# Redesigning a minibinder against an ArsR/SmtB family transcription factor

The target is a bacterial metalloregulator of the ArsR/SmtB transcription factor family.

Target sequence: MKLLIEQLLDMLKALSDKTRFRIFWILQKADAELCVCEIIDALDENQYNVSRHLKILKFSGLVKERKQGKFVYYSISRAGTKVYQALLDMVSSISDKQLPYDAYRLKQRLARRVNGRCVIGMH

Starting binder: DEDIRRIERGERLAQALIRLFEEELAETPDSDRRERRLIREIIRLLKEMKEFLRQQREKLEAQ

Predicted starting complex, target first:
Amino acid sequence: MKLLIEQLLDMLKALSDKTRFRIFWILQKADAELCVCEIIDALDENQYNVSRHLKILKFSGLVKERKQGKFVYYSISRAGTKVYQALLDMVSSISDKQLPYDAYRLKQRLARRVNGRCVIGMH
Amino acid sequence: DEDIRRIERGERLAQALIRLFEEELAETPDSDRRERRLIREIIRLLKEMKEFLRQQREKLEAQ
Repeated sequence: MKLLIEQLLDMLKALSDKTRFRIFWILQKADAELCVCEIIDALDENQYNVSRHLKILKFSGLVKERKQGKFVYYSISRAGTKVYQALLDMVSSISDKQLPYDAYRLKQRLARRVNGRCVIGMH
Repeated sequence: DEDIRRIERGERLAQALIRLFEEELAETPDSDRRERRLIREIIRLLKEMKEFLRQQREKLEAQ
């Protein structure tokens, strides 16, 4: 119980920021891993701010990181606890109508993938 | 509306967690001051999330 309580508190604190809430929301909406550049583009935020918030989300246990080549991917951690699932369900209760630009930009960015893979926005 | 029903389910889930941790607090000895403090903070943050969801539902209902 003690360790679970501290983990849950860290997760709740991480979700108490507007940008971190939006990052977590698009990750659950995608139901797939996103690379850092896709997250930046979907939120229309600067890279430094997004990267800082991703580290906080990772430390809290809400998201996990996977490195492959030059890409860093993030996804929801899908921890097996009932409490984690309850948090996920609460966040996912927010509809596209409440975050319409984030939902739209995510869809448009994912449509740019080649063979299901992230394309770096180098241009 | 399905969006309104989804938010209502989120509010009920937040309330269920609040009740769970309120029971945990009641069962935690007064001598466990750090644990009691952490549980109270969890309850506070869950109440804030429930209120946020309620406000979002209210916006949808006003449309």

All structures and binding outcomes here come from computer prediction, not from measurement.

## 1. E8Q and R9F

The E8Q/R9F variant is predicted to bind more avidly than the starting design. Both replacements remove a charge from the binder's first helix, but neither position touches the target steadily, before or after, so the contacts do not explain the gain. Both are kept in the baseline, the best design so far, on which each new variant is built.

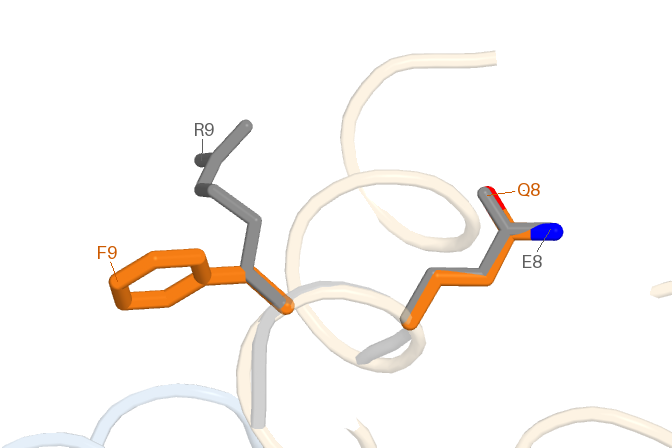
Binder replacements R9F and E8Q, with no target residue near enough to draw; in the close-ups, old side chains are gray, new ones orange and target residues blue. The close-ups each come from a single predicted structure, whose polar contacts are dashed; the discussion ignores those that don't recur across predictions.

## 2. E35V and Q56R

Computationally, the binder carrying E35V and Q56R compares unfavorably with the baseline. In the second helix, Glu35 lies against target Ile5, which the shorter valine only grazes. Gln56 rests on target Ile94, whereas arginine leans on target Gln98 instead. Either loss of hydrophobic contact could account for the decline, and the pair is dropped.

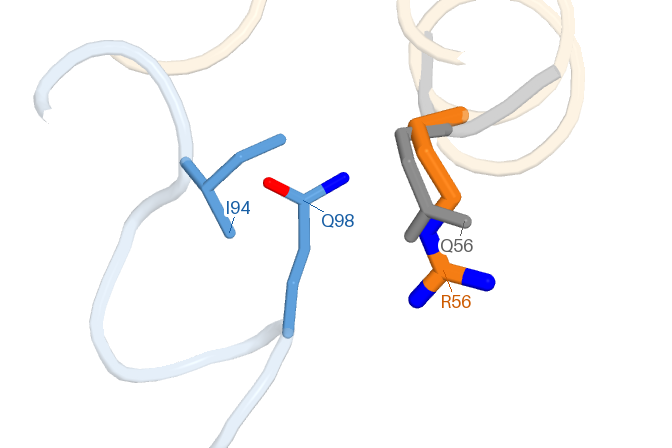
Binder replacement Q56R beside target Ile94 and Gln98.

## 3. R6L and Q56M

With R6L and Q56M, predicted binding is far looser, and the binder can no longer be placed reliably on the target. Arg6, in the first helix, hydrogen-bonds to the backbone of target Ser92, which a leucine side chain cannot do. Methionine could in principle cover target Ile94, but lacks glutamine's polar tip. Either replacement may be responsible, and neither is kept.

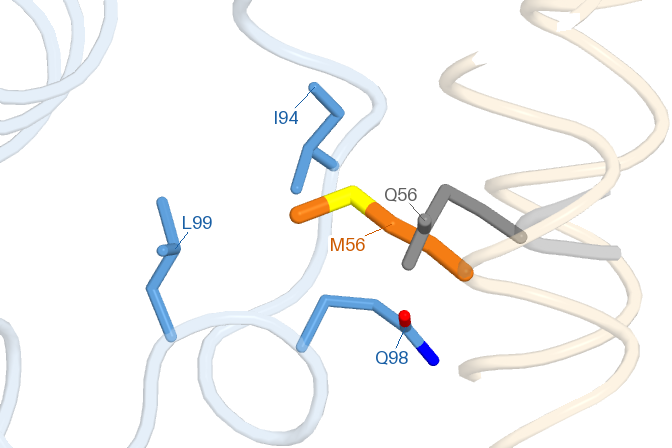
Binder replacement Q56M with target Ile94, Gln98 and Leu99.

## 4. E41F and Q56E

The modelled grip of the E41F/Q56E variant loosens sharply, leaving no trustworthy pose. Glu41, in the second helix, lies on target Leu9, and phenylalanine trades its charge for a bulky ring. Q56E introduces a charge beside hydrophobic target Ile94. Both are plausible liabilities, and the baseline stands.

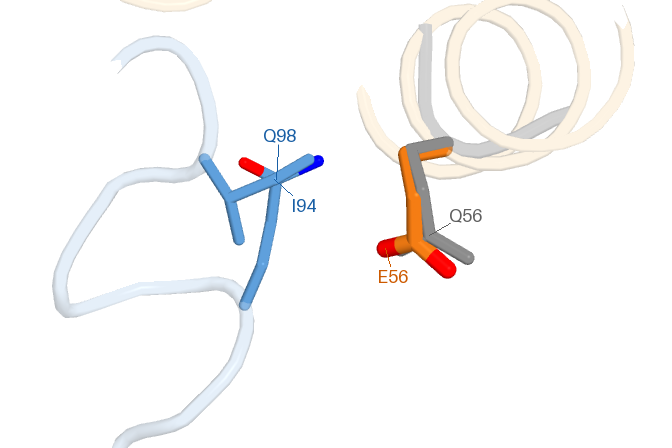
Binder replacement Q56E, overlaid on the earlier design's pose, with target Ile94 and Gln98.

## 5. E41Q and L53R

The E41Q/L53R variant is expected to bind much less avidly than the baseline, and its position on the target is uncertain. Leu53, in the second helix, sits against target Met90 and Ile94, a greasy surface where arginine's charge would probably be costly. Glutamine at 41 keeps the shape that fits against target Leu9, but the lost charge may matter too. Both are discarded.

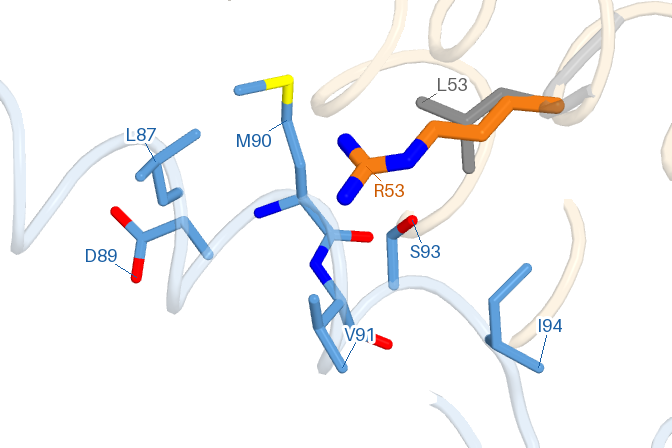
Binder replacement L53R, overlaid on the earlier design's pose, among target Leu87, Met90, Val91, Ile94 and their neighbors.

## 6. I7N and E41V

In the computation, the binder carrying I7N and E41V fares far worse than the baseline and finds no convincing pose. Ile7, in the first helix, only brushes target Ser93 and Gln98. Valine shortens the side chain that meets target Leu9, and both it and asparagine are poor helix formers. Every replacement of Glu41 has removed its charge and accompanied a large decline, which suggests the acid matters, although a second replacement was always present. The baseline is unchanged.

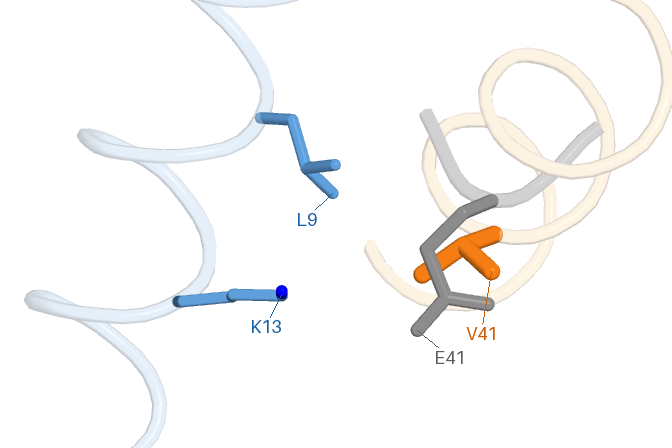
Binder replacement E41V with target Leu9 and Lys13.

## 7. E27A and M49F

With E27A and M49F, the binder is predicted to hold the target far more tightly. Position 27, in the first helix, makes no lasting contact as either residue. In the second helix, Met49 touches target Leu15 and Met90, while Phe49 gives up Leu15, keeps Met90 and reaches target Phe21 and Val91. The first helix also gains contacts: binder Leu13 and Ala14 meet target Met90, and binder Leu17 meets target Val83.

My inference is that the ring fills this hydrophobic pocket better and helps seat both helices, though a contribution from E27A cannot be excluded. Both enter the baseline.

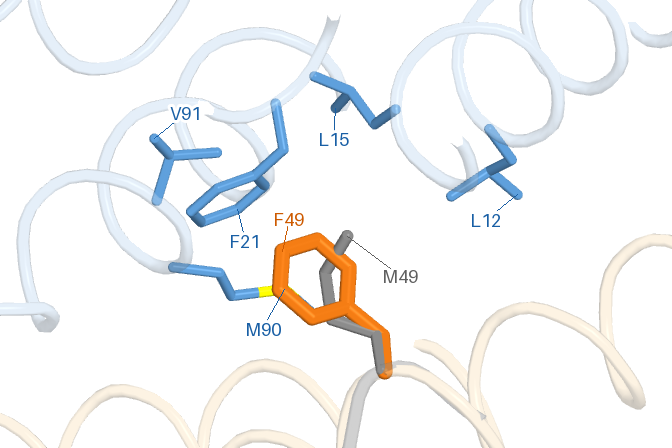
Binder replacement M49F among target Leu12, Leu15, Phe21, Met90 and Val91.

## 8. L13K

The predicted grip of the L13K variant tightens. Leu13, in the first helix, lies against target Asp89 and Met90, offering the aspartate only hydrocarbon. Lysine lets go of Met90, lies along target Ala86 and Asp89, and forms a salt bridge with the aspartate. Binder Phe9 now touches Asp89 as well. This replacement stands alone, so the gain is its own, probably because lysine offers both a nonpolar stem and a complementary charge. It is carried forward.

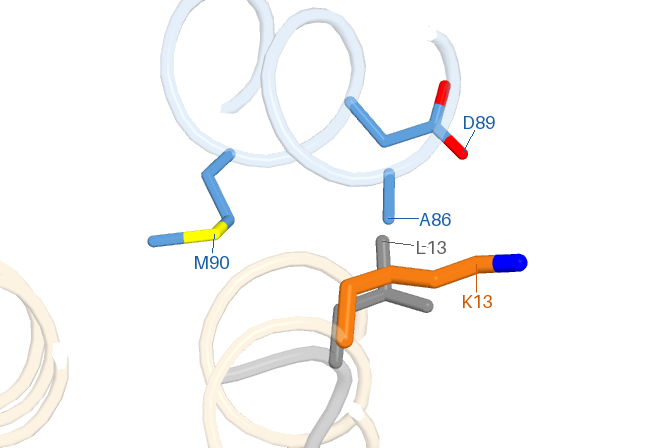
Binder replacement L13K with target Ala86, Asp89 and Met90.

## 9. I7Y and L17Y

The I7Y/L17Y variant is predicted to bind far less avidly than the baseline, with no dependable placement. Leu17, in the first helix, fits against target Val83 and Ala86, where tyrosine's ring and hydroxyl may be hard to accommodate. Ile7 makes only glancing contact with target Ser93 and Gln98, so I suspect position 17 more, without being able to separate them. Neither is retained.

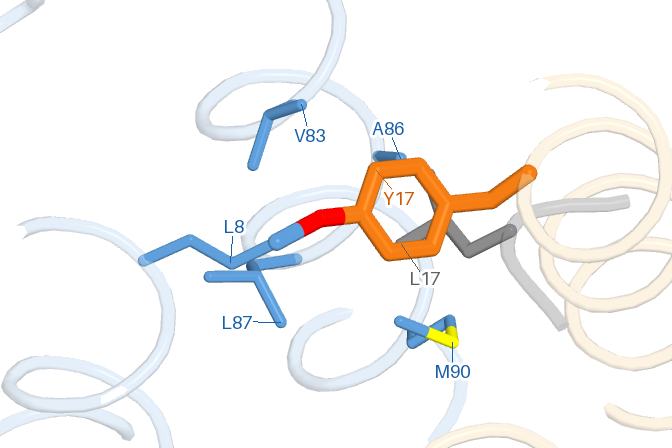
Binder replacement L17Y among target Leu8, Val83, Ala86, Leu87 and Met90.

## 10. Q8A

Computationally, the binder carrying Q8A performs comparably to the baseline. Neither glutamine nor alanine at this first-helix position engages the target steadily, so the amide appears dispensable. The baseline keeps Gln8.

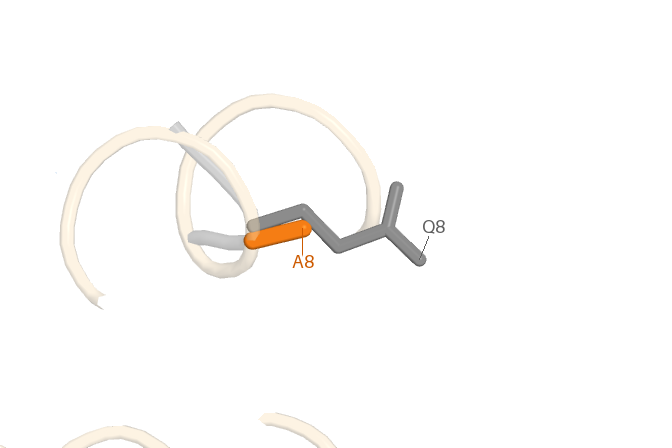
Binder replacement Q8A, with no target residue close enough to show.

## 11. E24M and F49I

For E24M with F49I, the model predicts much looser binding and cannot settle on a pose. Glu24, in the first helix, hardly reaches target Met1, while Phe49 nestles among target Phe21, Leu87, Met90 and Val91. Isoleucine is hydrophobic but shorter and branched near the backbone, so it probably underfills the pocket. That reading agrees with the gain when phenylalanine replaced methionine, though E24M may share the blame. Both are dropped.

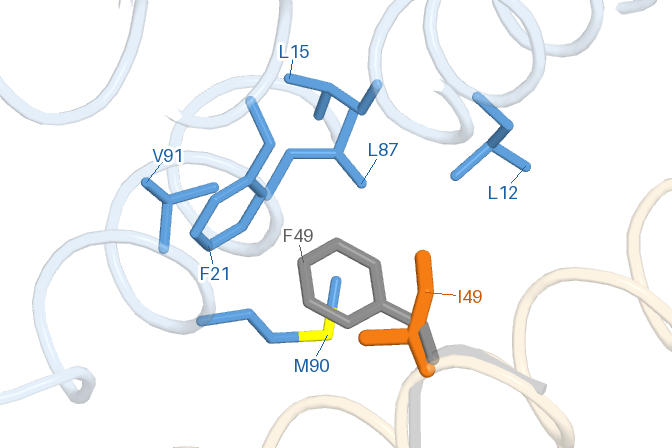
Binder replacement F49I among target Leu12, Leu15, Phe21, Leu87, Met90 and Val91.

## 12. I39Y

The modelled grip of the I39Y variant neither tightens nor loosens. Tyrosine rests on target Ile5 just as isoleucine does, and finds no new partner. This second-helix position seems to have room for bulk without profiting from it, and Ile39 stays.

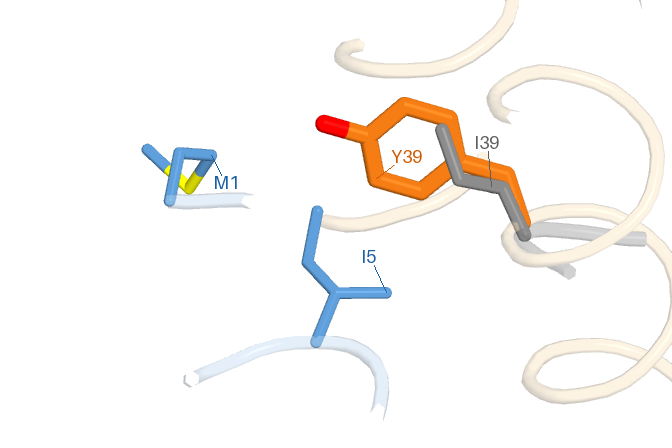
Binder replacement I39Y with target Met1 and Ile5.

## 13. L17V and I42Y

The L17V/I42Y variant is expected to bind much more weakly than the baseline, and no credible pose emerges. Ile42, in the second helix, is surrounded by target Ile5, Leu8, Leu9 and Leu12, an aliphatic cluster that tyrosine would probably crowd. Valine at 17 may fall short of target Val83 and Ala86. Both a larger and a smaller residue at 17 have now accompanied large declines, hinting at a close fit for leucine, although neither was tried alone. The baseline holds.

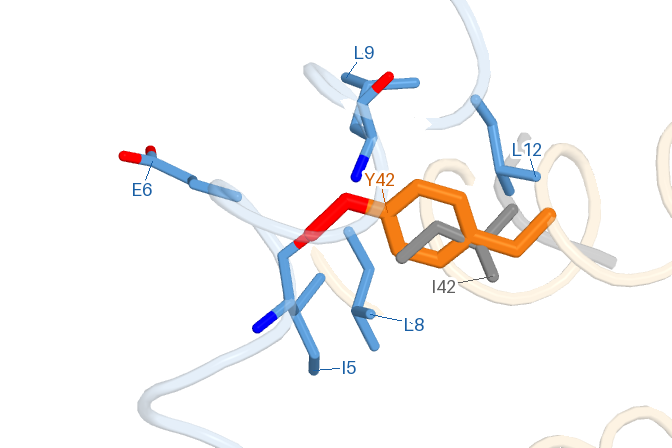
Binder replacement I42Y among target Ile5, Glu6, Leu8, Leu9 and Leu12.

## 14. R33E and L38E

In the prediction, the binder carrying R33E and L38E is on a par with the baseline. Both lie in the second helix, where position 33 has no steady partner before or after. Leu38 touches target Ile5, whereas Glu38 lies against target Leu9 and brings its charge close to target Glu6. One would expect some repulsion, and the contacts do not show why the variant escapes a penalty. Neither is adopted.

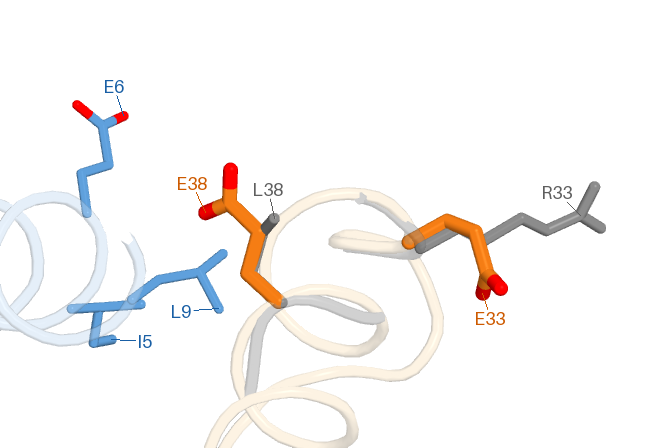
Binder replacements L38E and R33E, with target Ile5, Glu6 and Leu9.

## 15. F52Y and Q56N

With F52Y and Q56N, predicted binding matches the baseline. In the second helix, Tyr52 keeps phenylalanine's contact with target Ile94 and adds target Phe21. Asn56 touches target Ile94 and Gln98 but loses the hydrogen bond that Gln56 makes to the latter in this baseline. Binder Leu60 also picks up target Lys97. These conservative changes may each be neutral or may offset one another, and they are not carried forward.

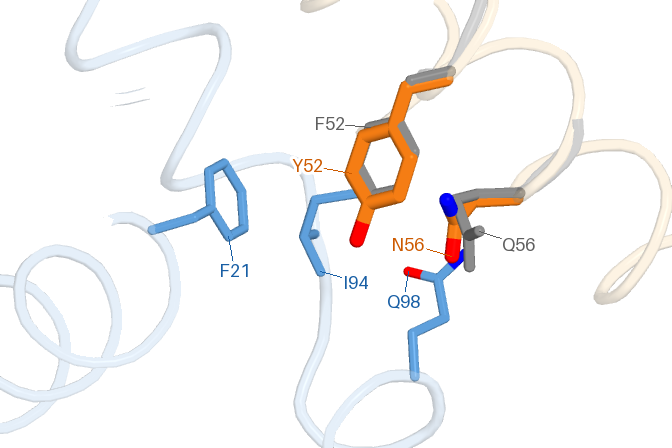
Binder replacements Q56N and F52Y with target Phe21, Ile94 and Gln98.

## 16. I39M and L60I

The computed grip of the I39M/L60I variant is essentially unchanged. Met39 still meets target Ile5, and Ile60, near the end of the second helix, still meets target Gln98. Elsewhere, binder Asp3 no longer packs against target Lys97, nor binder Phe49 against target Leu87, at no evident overall cost. The baseline is retained.

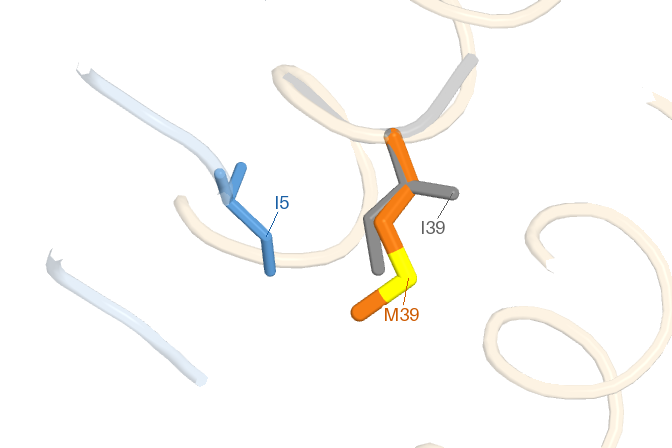
Binder replacement I39M with target Ile5.

## What the predictions favor

The best design is variant 8, carrying E8Q, R9F, L13K, E27A and M49F. It is predicted to bind far better than the starting design, with a confidently modelled interface.

Final binder: DEDIRRIQFGERKAQALIRLFEEELAATPDSDRRERRLIREIIRLLKEFKEFLRQQREKLEAQ

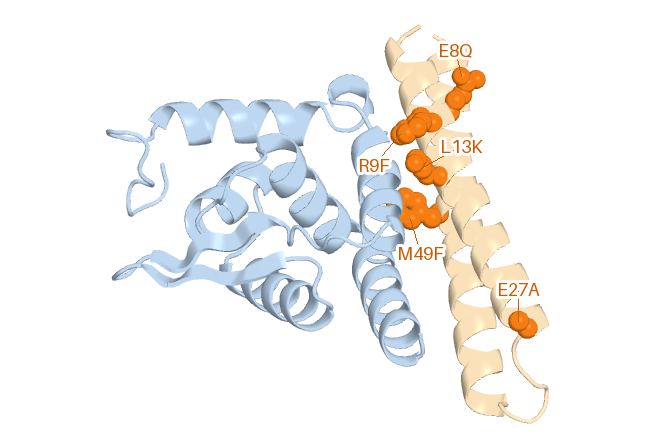
The final complex, with the target pale blue, the binder pale orange and side chains that differ from the start as orange spheres.

The predictions favor a hydrophobic face on the binder's second helix. Aliphatic Ile42, Leu45 and Leu46 cover the target's Ile5, Leu8, Leu9 and Leu12 cluster. An aromatic ring at 49 suits the pocket of target Phe21, Leu87, Met90 and Val91, and binder Phe52 and Leu53 extend the cover to target Ile94. From the first helix, Ala14 meets target Met90, Leu17 meets target Val83 and Ala86, and binder Phe21 meets target Leu8.

Around this core, the predictions favor matched polar partners. The clearest case is lysine at binder position 13, opposite target Asp89. In the final model, binder Glu41 also forms a salt bridge with target Lys13, which may explain the declines when it was replaced. Binder Asp3 pairs with target Lys97, and binder Arg34 with target Glu6. Binder Arg6 hydrogen-bonds to the backbone of target Ser92, and position 56, beside target Ile94 and Gln98, appears to prefer a neutral amide.

Binder positions 8, 33, 38, 39 and 60 tolerate the replacements tried. The predictions argue against tyrosine at 42, resizing Leu17, shrinking Phe49, putting a charge at 53, or giving up Arg6 or Glu41. Each of these cautions rests on paired replacements, so the blame remains an inference.